The site on this target, an IraD/Gp25-like domain-containing protein from Bacteroidota, posed a problem of mixed chemistry. Its largely helical surface placed aromatic and aliphatic side chains among acids and bases, so a binder had to cover nonpolar patches without stranding the charges beside them.

Target sequence: MASFYGTGWSFPPAFDNVPGEAATVSDLVDIQESLQILLGTRPGERIMQPGYGCNLDQLLFEPLTTTLKTYMKHVIESAILYHESRIKVDTVELSESSEVEGLVLIQIAYTVRANNSRFNFVYPYYKNEKSG

Starting design, a 63-residue minibinder with two helices facing the site: DNNRERRLRTLYTMLQILYTILRKIEARAAAAGGGEDSDEAERIMREIRENIREIEREIAALQ

Co-folded model of the target and the binder:
């Protein structure tokens, strides 16, 4: 990625593209990476931040019923409220993949508070990687 | 009977976690006062309380 901006610099250069667009893309990427880490981290995994993370364990052994989906929505919303304050969650949808066994897709629609822009983020949760 | 017992255990576990989340958000809202963050927390708390009632109804239906 860095090489496509002209060099392998240790300090990336300022972008020469449209300033507002470059800042918006960079902020979106950073928010998406933050969500990826948050949803992929179980509480207690970070020694220095034991409250950081999102507990998705109920997905391992329970059928994805309406009750479980509603429950998981609140777990995810709570984690985002505490750990990614740049966004407001609009919806959380959970579905099972028909093509990949054991895959639950967590789709989060959110609004960036700073500019009211709406985005979607999809987190794939693989039951086989989260041993129960 | 085993399926019913397993389902009840699952429902009670979900309640315990929801109450924990609810108490954390309540404490945050009480410390923060008003504002947009407080309004979002209040919405989440309201929805969690509704989810708790739903789960309680499922537990009652299994007894």
């Amino acid at each position: 990625m860095a090489s496509f901006y002209g060099t392998g610099w240790s300090f990336p250069p300022a972008f020469d593209n449209v300033p507002g667009e470059a800042a918006t893309v960079s902020d979106l990427v950073d928010i998406q990476e933050s969500l990826q880490i948050l949803l992929g981290t179980r509480p207690g995994e970070r020694i220095m931040q034991p409250g950081y993370g999102c507990n998705l364990d109920q997905l391992l052994f329970e059928p994805l019923t309406t009750t479980l989906k509603t429950y998981m929505k609140h777990v995810i919303e709570s984690a985002i409220l505490y750990h990614e304050s740049r966004i407001k969650v609009d919806t959380v949808e959970l579905s099972e993949s028909s093509e990949v066994e054991g895959l639950v897709l967590i789709q989060i629609a959110y609004t960036v508070r700073a500019n009211n822009s709406r985005f979607n983020f999809v987190y794939p949760y693989y039951k086989n990687e989260k041993s129960g | 009977d085993n399926n019913r017992e397993r389902r009840l255990r699952t429902l009670y576990t979900m309640l315990q976690i929801l109450y924990t989340i609810l108490r954390k958000i309540e404490a945050r809202a009480a410390a923060a006062g008003g504002g947009e963050d407080s309004d979002e927390a209040e919405r989440i708390m309201r929805e969690i309380r509704e989810n708790i009632r739903e789960i309680e109804r499922e537990i009652a239906a299994l007894q």

Every verdict on binding here came from evaluating predicted structures, so neither structures nor outcomes were measured. Each candidate was compared with the parent sequence, meaning the best design up to that point, and all replacements were made in the binder.

The first candidate carried Thr10→Ile and Thr13→Asn, both in helix 1. Thr10 had hydrogen-bonded to and rested against target Glu62, while Thr13 only grazed target Gln58. Predicted binding was reduced. Ile10 still touched Glu62 but had no hydroxyl to offer it, a plausible cost, although Asn13, still barely reaching Gln58, may have contributed.

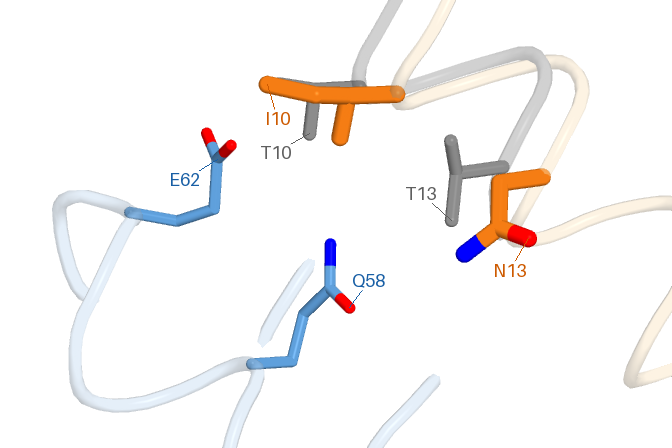
Thr10→Ile and Thr13→Asn near target Gln58 and Glu62, with old side chains in gray, new ones in orange and target residues in blue. Each close-up shows one of several predicted models, with close polar atoms joined by dashes; the discussion ignores those that don't recur across predictions.

Next came Ile21→Lys and Arg28→Ala in helix 1, with Glu40→Val in helix 2. Ile21 had sat against target Val75 and Ser78, Arg28 against target Leu81 and Tyr82, and Glu40 had formed a salt bridge with target Arg113. The calculation strongly disfavored the combination, and no reliable binding arrangement emerged. Placing a charge against valine was probably costly, but two other contacting side chains changed with it.

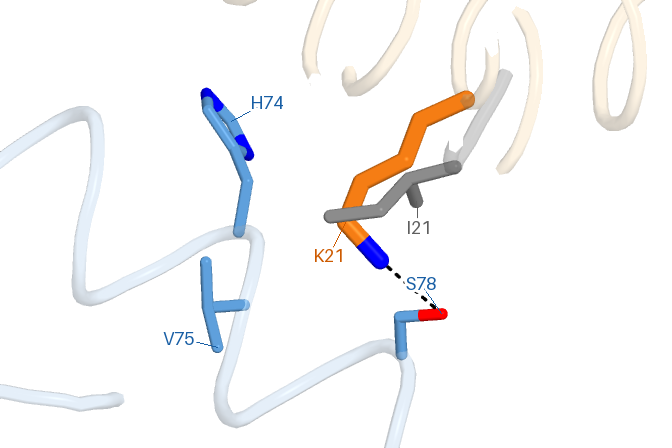
Ile21→Lys beside target His74, Val75 and Ser78.

Leu18→Lys and Glu47→Lys altered one position on each helix. Leu18 had leaned on target Tyr71, and Glu47 had paired with target Lys73 while lying near target Glu77. Predicted binding fell sharply, leaving the complex's geometry uncertain. Burying a charge beside the ring or reversing the charge opposite Lys73 could each have been responsible.

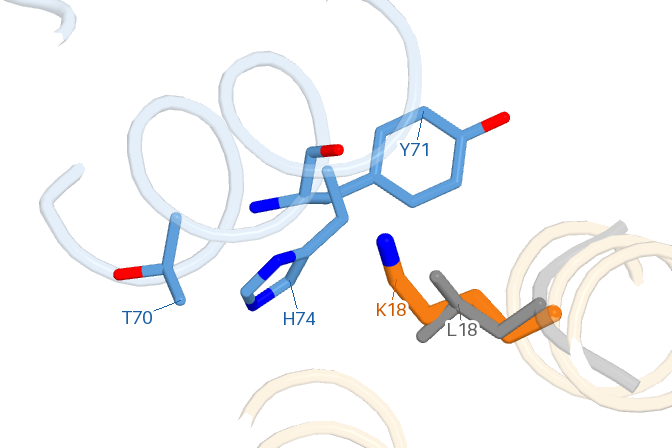
Leu18→Lys, overlaid on the parent's pose, with target Thr70, Tyr71 and His74.

Another candidate combined Ile21→Val, at the contact with target Val75 and Ser78, and Glu58→Ala, at a helix 2 residue that had hydrogen-bonded to target Thr67. It was heavily disfavored and could not be placed with confidence. Both side chains became shorter, so lost reach was a reasonable suspicion, though this pair could not show where it mattered.

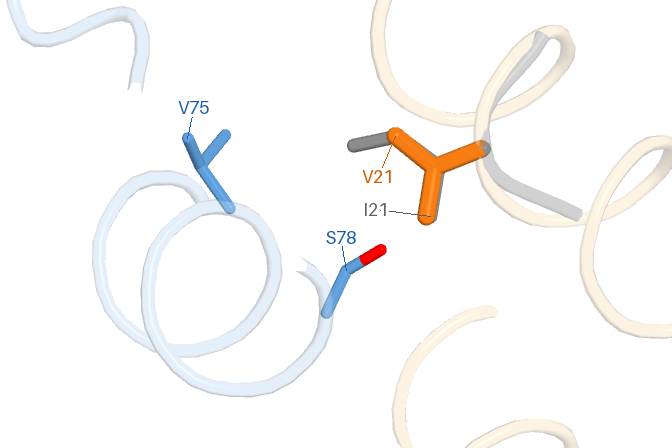
Ile21→Val, overlaid on the parent's pose, with target Val75 and Ser78.

Ile21→Ala, Ile25→Ser and Arg43→Thr were then tried together. Besides Ile21's contact with target Val75 and Ser78, these involved Ile25's light touch on target Leu81 and Tyr82, and Arg43's salt bridge to target Glu77, close to target Lys73. Predicted binding was greatly reduced, with no dependable model of the complex. Stripping nonpolar bulk from successive turns of helix 1 may have left too little to cover the target helix.

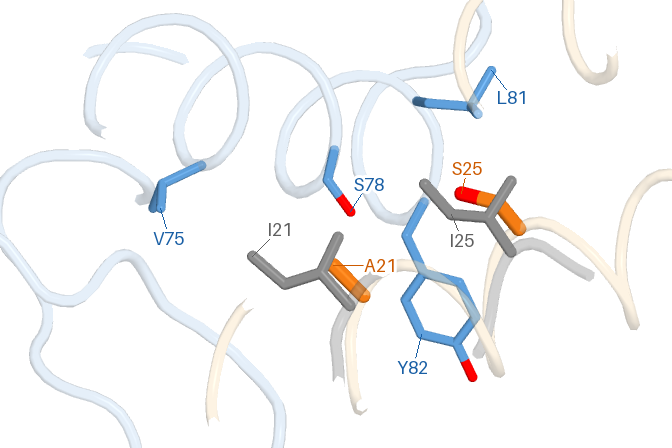
Ile21→Ala and Ile25→Ser facing target Val75, Ser78, Leu81 and Tyr82.

Ile25→Val and Glu40→Leu replaced the marginal neighbor of target Leu81 and Tyr82 and the acid paired with target Arg113. The calculation disfavored this candidate. Val25 remained marginal, and Leu40 merely brushed target Lys88 and Arg113. A hydrocarbon seemed a poor partner for two basic residues, although its effect was not isolated.

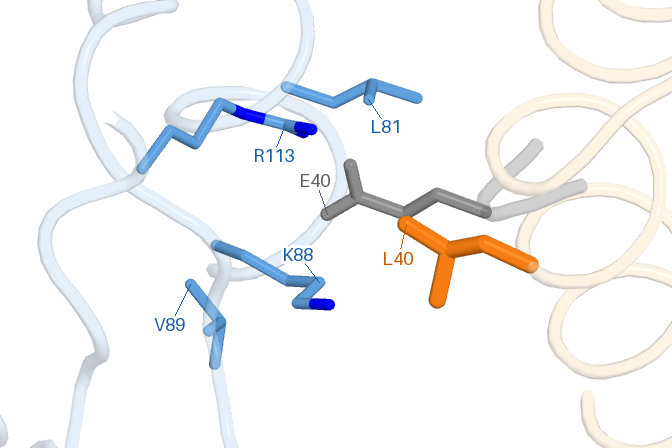
Glu40→Leu among target Leu81, Lys88, Val89 and Arg113.

The following candidate held Arg7→Gln, Met14→Glu and Ile48→Glu. Arg7 had scarcely reached target Thr65, Met14 had lain against target Tyr71, and Ile48, in helix 2, against target His74. Predicted binding dropped steeply, and no convincing placement was found. The likeliest explanation was the cost of removing water from two carboxylates where nonpolar side chains had covered rings.

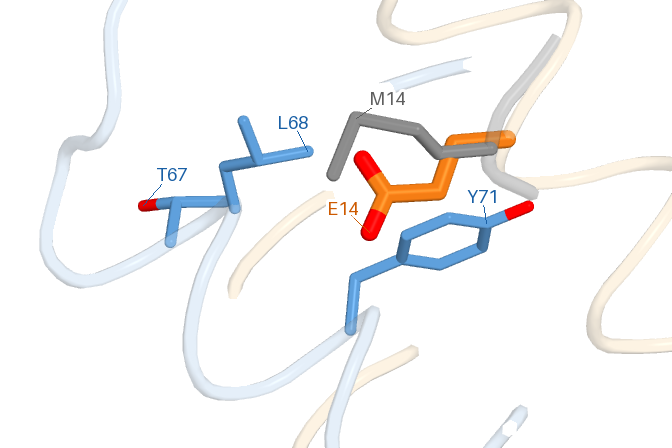
Met14→Glu, overlaid on the parent's pose, with target Thr67, Leu68 and Tyr71.

Ile17→Thr was tested alone, at a helix 1 position that had also rested on target Tyr71. Predicted binding improved, and this became the parent sequence. Thr17 kept the contact and added a hydrogen bond to Tyr71, while binder Arg28 lost touch with target Leu81. Threonine is branched like isoleucine but carries a hydroxyl, which probably suited a tyrosine's combination of ring and polar tip.

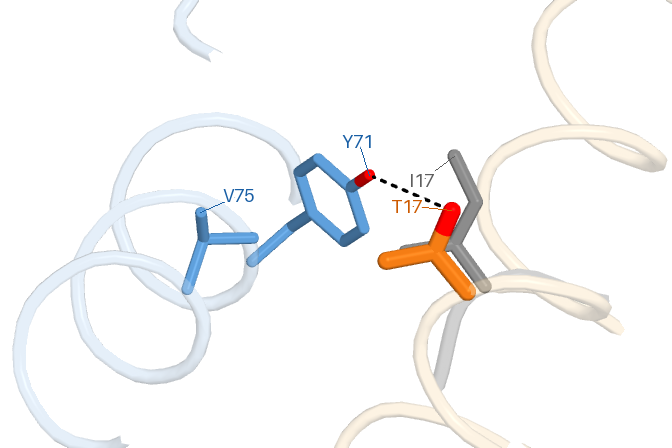
Ile17→Thr beside target Tyr71 and Val75.

On that background, Ile21→Val was made by itself, again where isoleucine had met target Val75 and Ser78. The calculation strongly disfavored it. Val21 reached Ser78 but no longer Val75. Binder Thr17 also lost its hydrogen bond and binder Leu18 its contact with target His74, although Arg28 regained target Leu81. Removing one carbon apparently loosened the fit well beyond position 21.

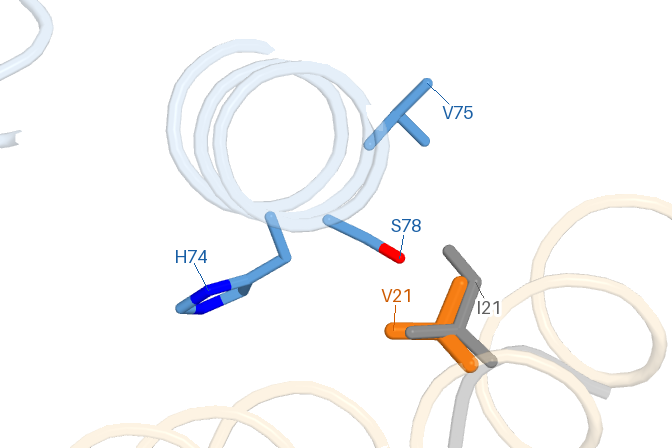
Ile21→Val with target His74, Val75 and Ser78.

Arg28→Leu was then paired with Asn51→Tyr. Arg28 had contacted target Tyr82, while Asn51, in helix 2, had touched target Thr70 and His74 and hydrogen-bonded to the backbone of target Tyr71. Predicted binding was much reduced. Leu28 covered both Leu81 and Tyr82, and Tyr51 contacted all three of asparagine's partners, hydrogen-bonding instead to the backbone of target Thr67. However, binder Glu58 lost its hold on Thr67, and Leu18 lost His74. The large ring may have displaced its neighbors, though the pair could not establish that.

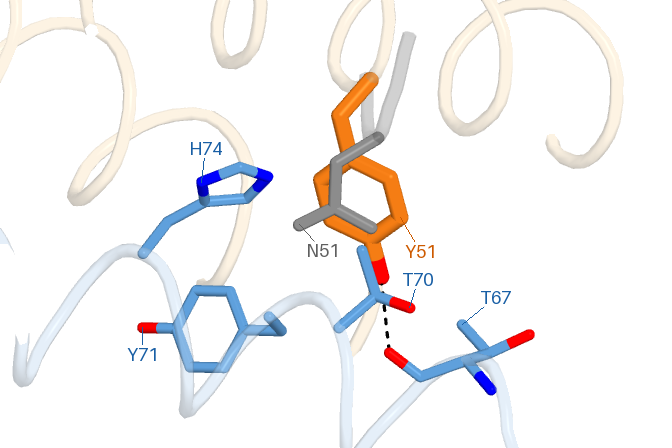
Asn51→Tyr among target Thr67, Thr70, Tyr71 and His74.

Glu40→Thr and Asn51→Leu changed the partner of target Arg113 and the amide lying by target Thr70, Tyr71 and His74. Predicted binding was essentially unchanged, so the parent sequence stayed. Leu51 settled against Thr70 and Tyr71, whereas Thr40 gave up the salt bridge and only skimmed target Lys88. Other nonpolar contacts shifted in both directions. A gain at one position might have offset a loss at the other, or both might have been neutral.

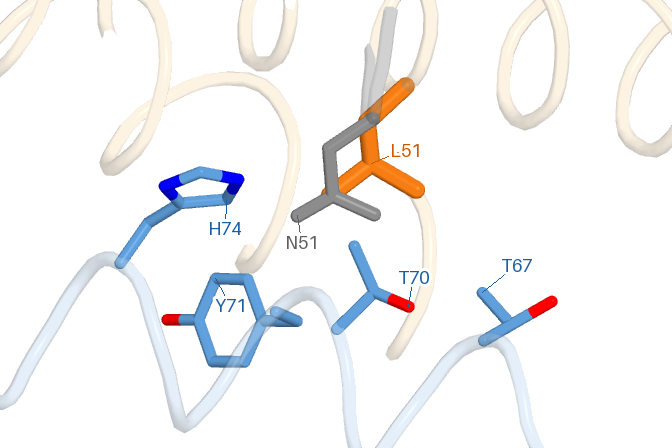
Asn51→Leu with target Thr67, Thr70, Tyr71 and His74.

A further candidate brought together Ile25→Leu, Arg28→Phe and Asn51→Leu. In the parent sequence, Ile25 had touched target Leu81, Arg28 target Tyr82, and Asn51 the target's Thr70, Tyr71 and His74. The calculation favored the trio, and all three were carried forward. Leu25 made a backbone hydrogen bond with Tyr82, Phe28 spanned Leu81 and Tyr82, and Leu51 nestled against all three of its neighbors. Binder Glu36 gained a salt bridge to target Arg113, while Ile21 lost target Ser78, among other shifts. Better nonpolar coverage at both ends of the target helix was a plausible cause, but no single replacement could be credited.

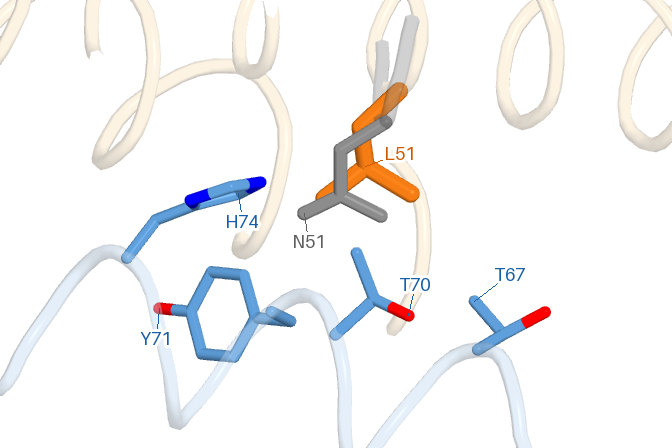
Asn51→Leu facing target Thr67, Thr70, Tyr71 and His74.

Ile21→Leu and Asp37→Glu followed. Ile21 had been resting on target Val75, and Asp37, in helix 2, had formed a salt bridge with target Arg113. Predicted binding was improved, making this the new parent sequence. Leu21 retained Val75, and Glu37 kept the salt bridge while also lying against the arginine. Binder Glu40 shifted its contact from target Leu81 to Lys88. The longer acid may have fitted better, and leucine is more comfortable than isoleucine in a helix, but their contributions were not separated.

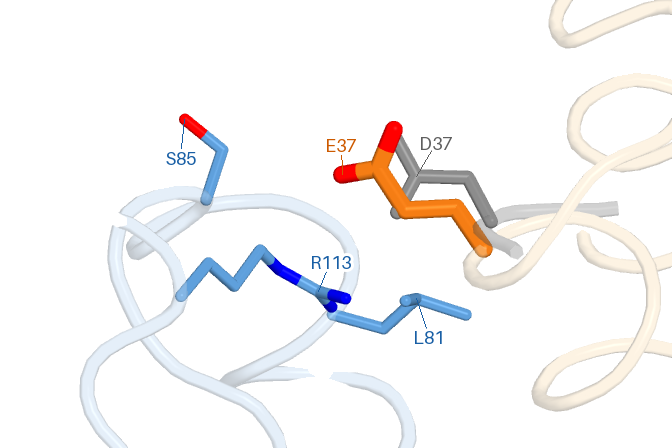
Asp37→Glu near target Leu81, Ser85 and Arg113.

Arg6→Lys, Glu36→Gln and Arg43→Asn were introduced together. Arg6 had grazed target Phe61 and Glu62, Glu36 had touched target Lys88 and paired with Arg113, and Arg43 had bridged to target Glu77 near Lys73. The calculation showed no real preference, and the parent sequence was kept. Lys6 remained peripheral, Gln36 hydrogen-bonded to Arg113, and Asn43 made no consistent contact. Binder Glu37 and Glu40 probably supplied enough negative charge without a third acid.

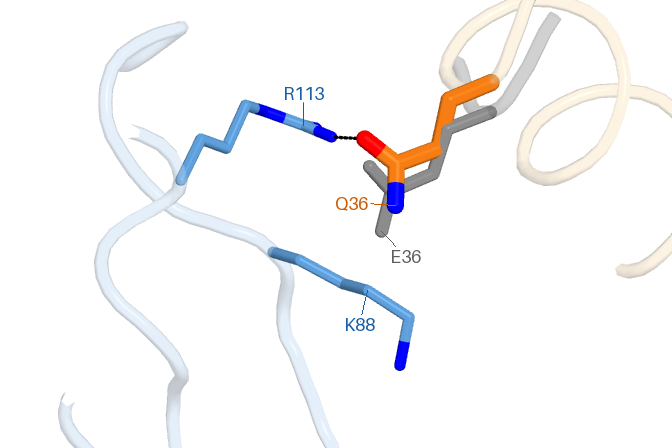
Glu36→Gln beside target Lys88 and Arg113.

Arg43→Lys, made alone, changed the residue that attracted target Glu77 but lay close to the positive target Lys73. Predicted binding stayed about level, and the replacement was not adopted. Lys43 found no steady partner, and binder Leu25 lost its backbone hydrogen bond to target Tyr82. The arginine's attraction and repulsion may have roughly cancelled.

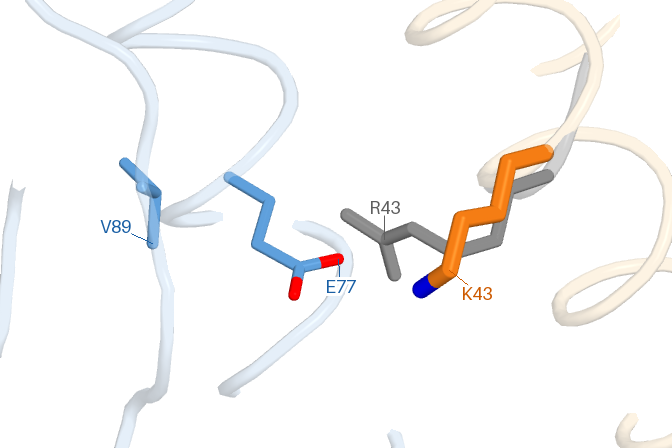
Arg43→Lys with target Glu77 and Val89.

Phe28→Leu exchanged the ring that had covered target Leu81 and Tyr82 for an aliphatic side chain. The calculation was largely indifferent, so Phe28 remained. Leu28 reached both residues, although the Leu25 hydrogen bond and Glu37's close packing with target Arg113 disappeared. An aromatic ring thus seemed unnecessary here, which also pointed toward Tyr51 as the problem in the earlier Arg28→Leu, Asn51→Tyr pair, albeit on a different background.

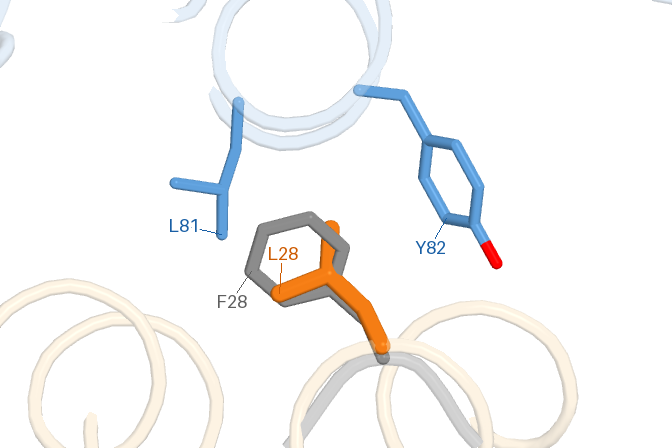
Phe28→Leu against target Leu81 and Tyr82.

The best design overall carried Ile17→Thr, Ile21→Leu, Ile25→Leu, Arg28→Phe, Asp37→Glu and Asn51→Leu. Its predicted binding was far better than that of the starting design, and its interface was modelled with confidence.

Final sequence: DNNRERRLRTLYTMLQTLYTLLRKLEAFAAAAGGGEESDEAERIMREIRELIREIEREIAALQ

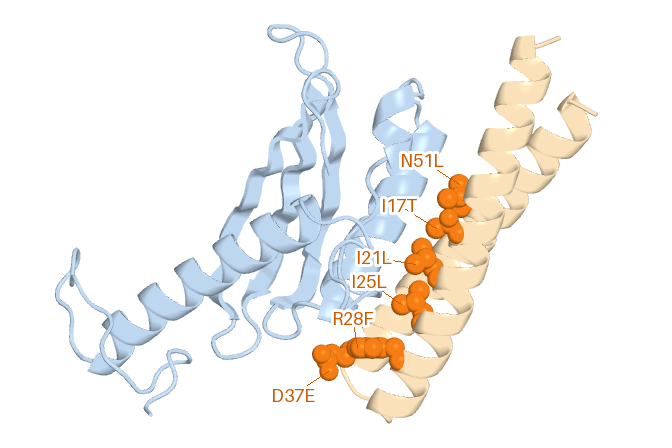
The whole final complex, with the target in pale blue, the binder in pale orange and side chains that differ from the start as orange spheres.

Taken together, the predictions favored a mostly nonpolar face along the target helix. Binder Met14 and Leu18 covered target Tyr71, with Thr17 adding a hydrogen bond, the only gain traced to a single replacement. Position 21 needed isoleucine or leucine to reach target Val75. Phenylalanine or leucine at 28 covered target Leu81 and Tyr82, supported by Lys24 and Leu25, while Ile48 met target His74 and Leu51 met Thr70 and Tyr71.

At the edges, the predictions favored Thr10's hydroxyl toward target Glu62 and acids at 37 and 40 toward target Arg113, while positions 6, 36 and 43 tolerated the polar alternatives in the later candidates. The clearest thing to avoid was shortening position 21. Charges at 14, 18, 21 or 48, lysine at 47 and tyrosine at 51 also looked risky, though each appeared only alongside other replacements.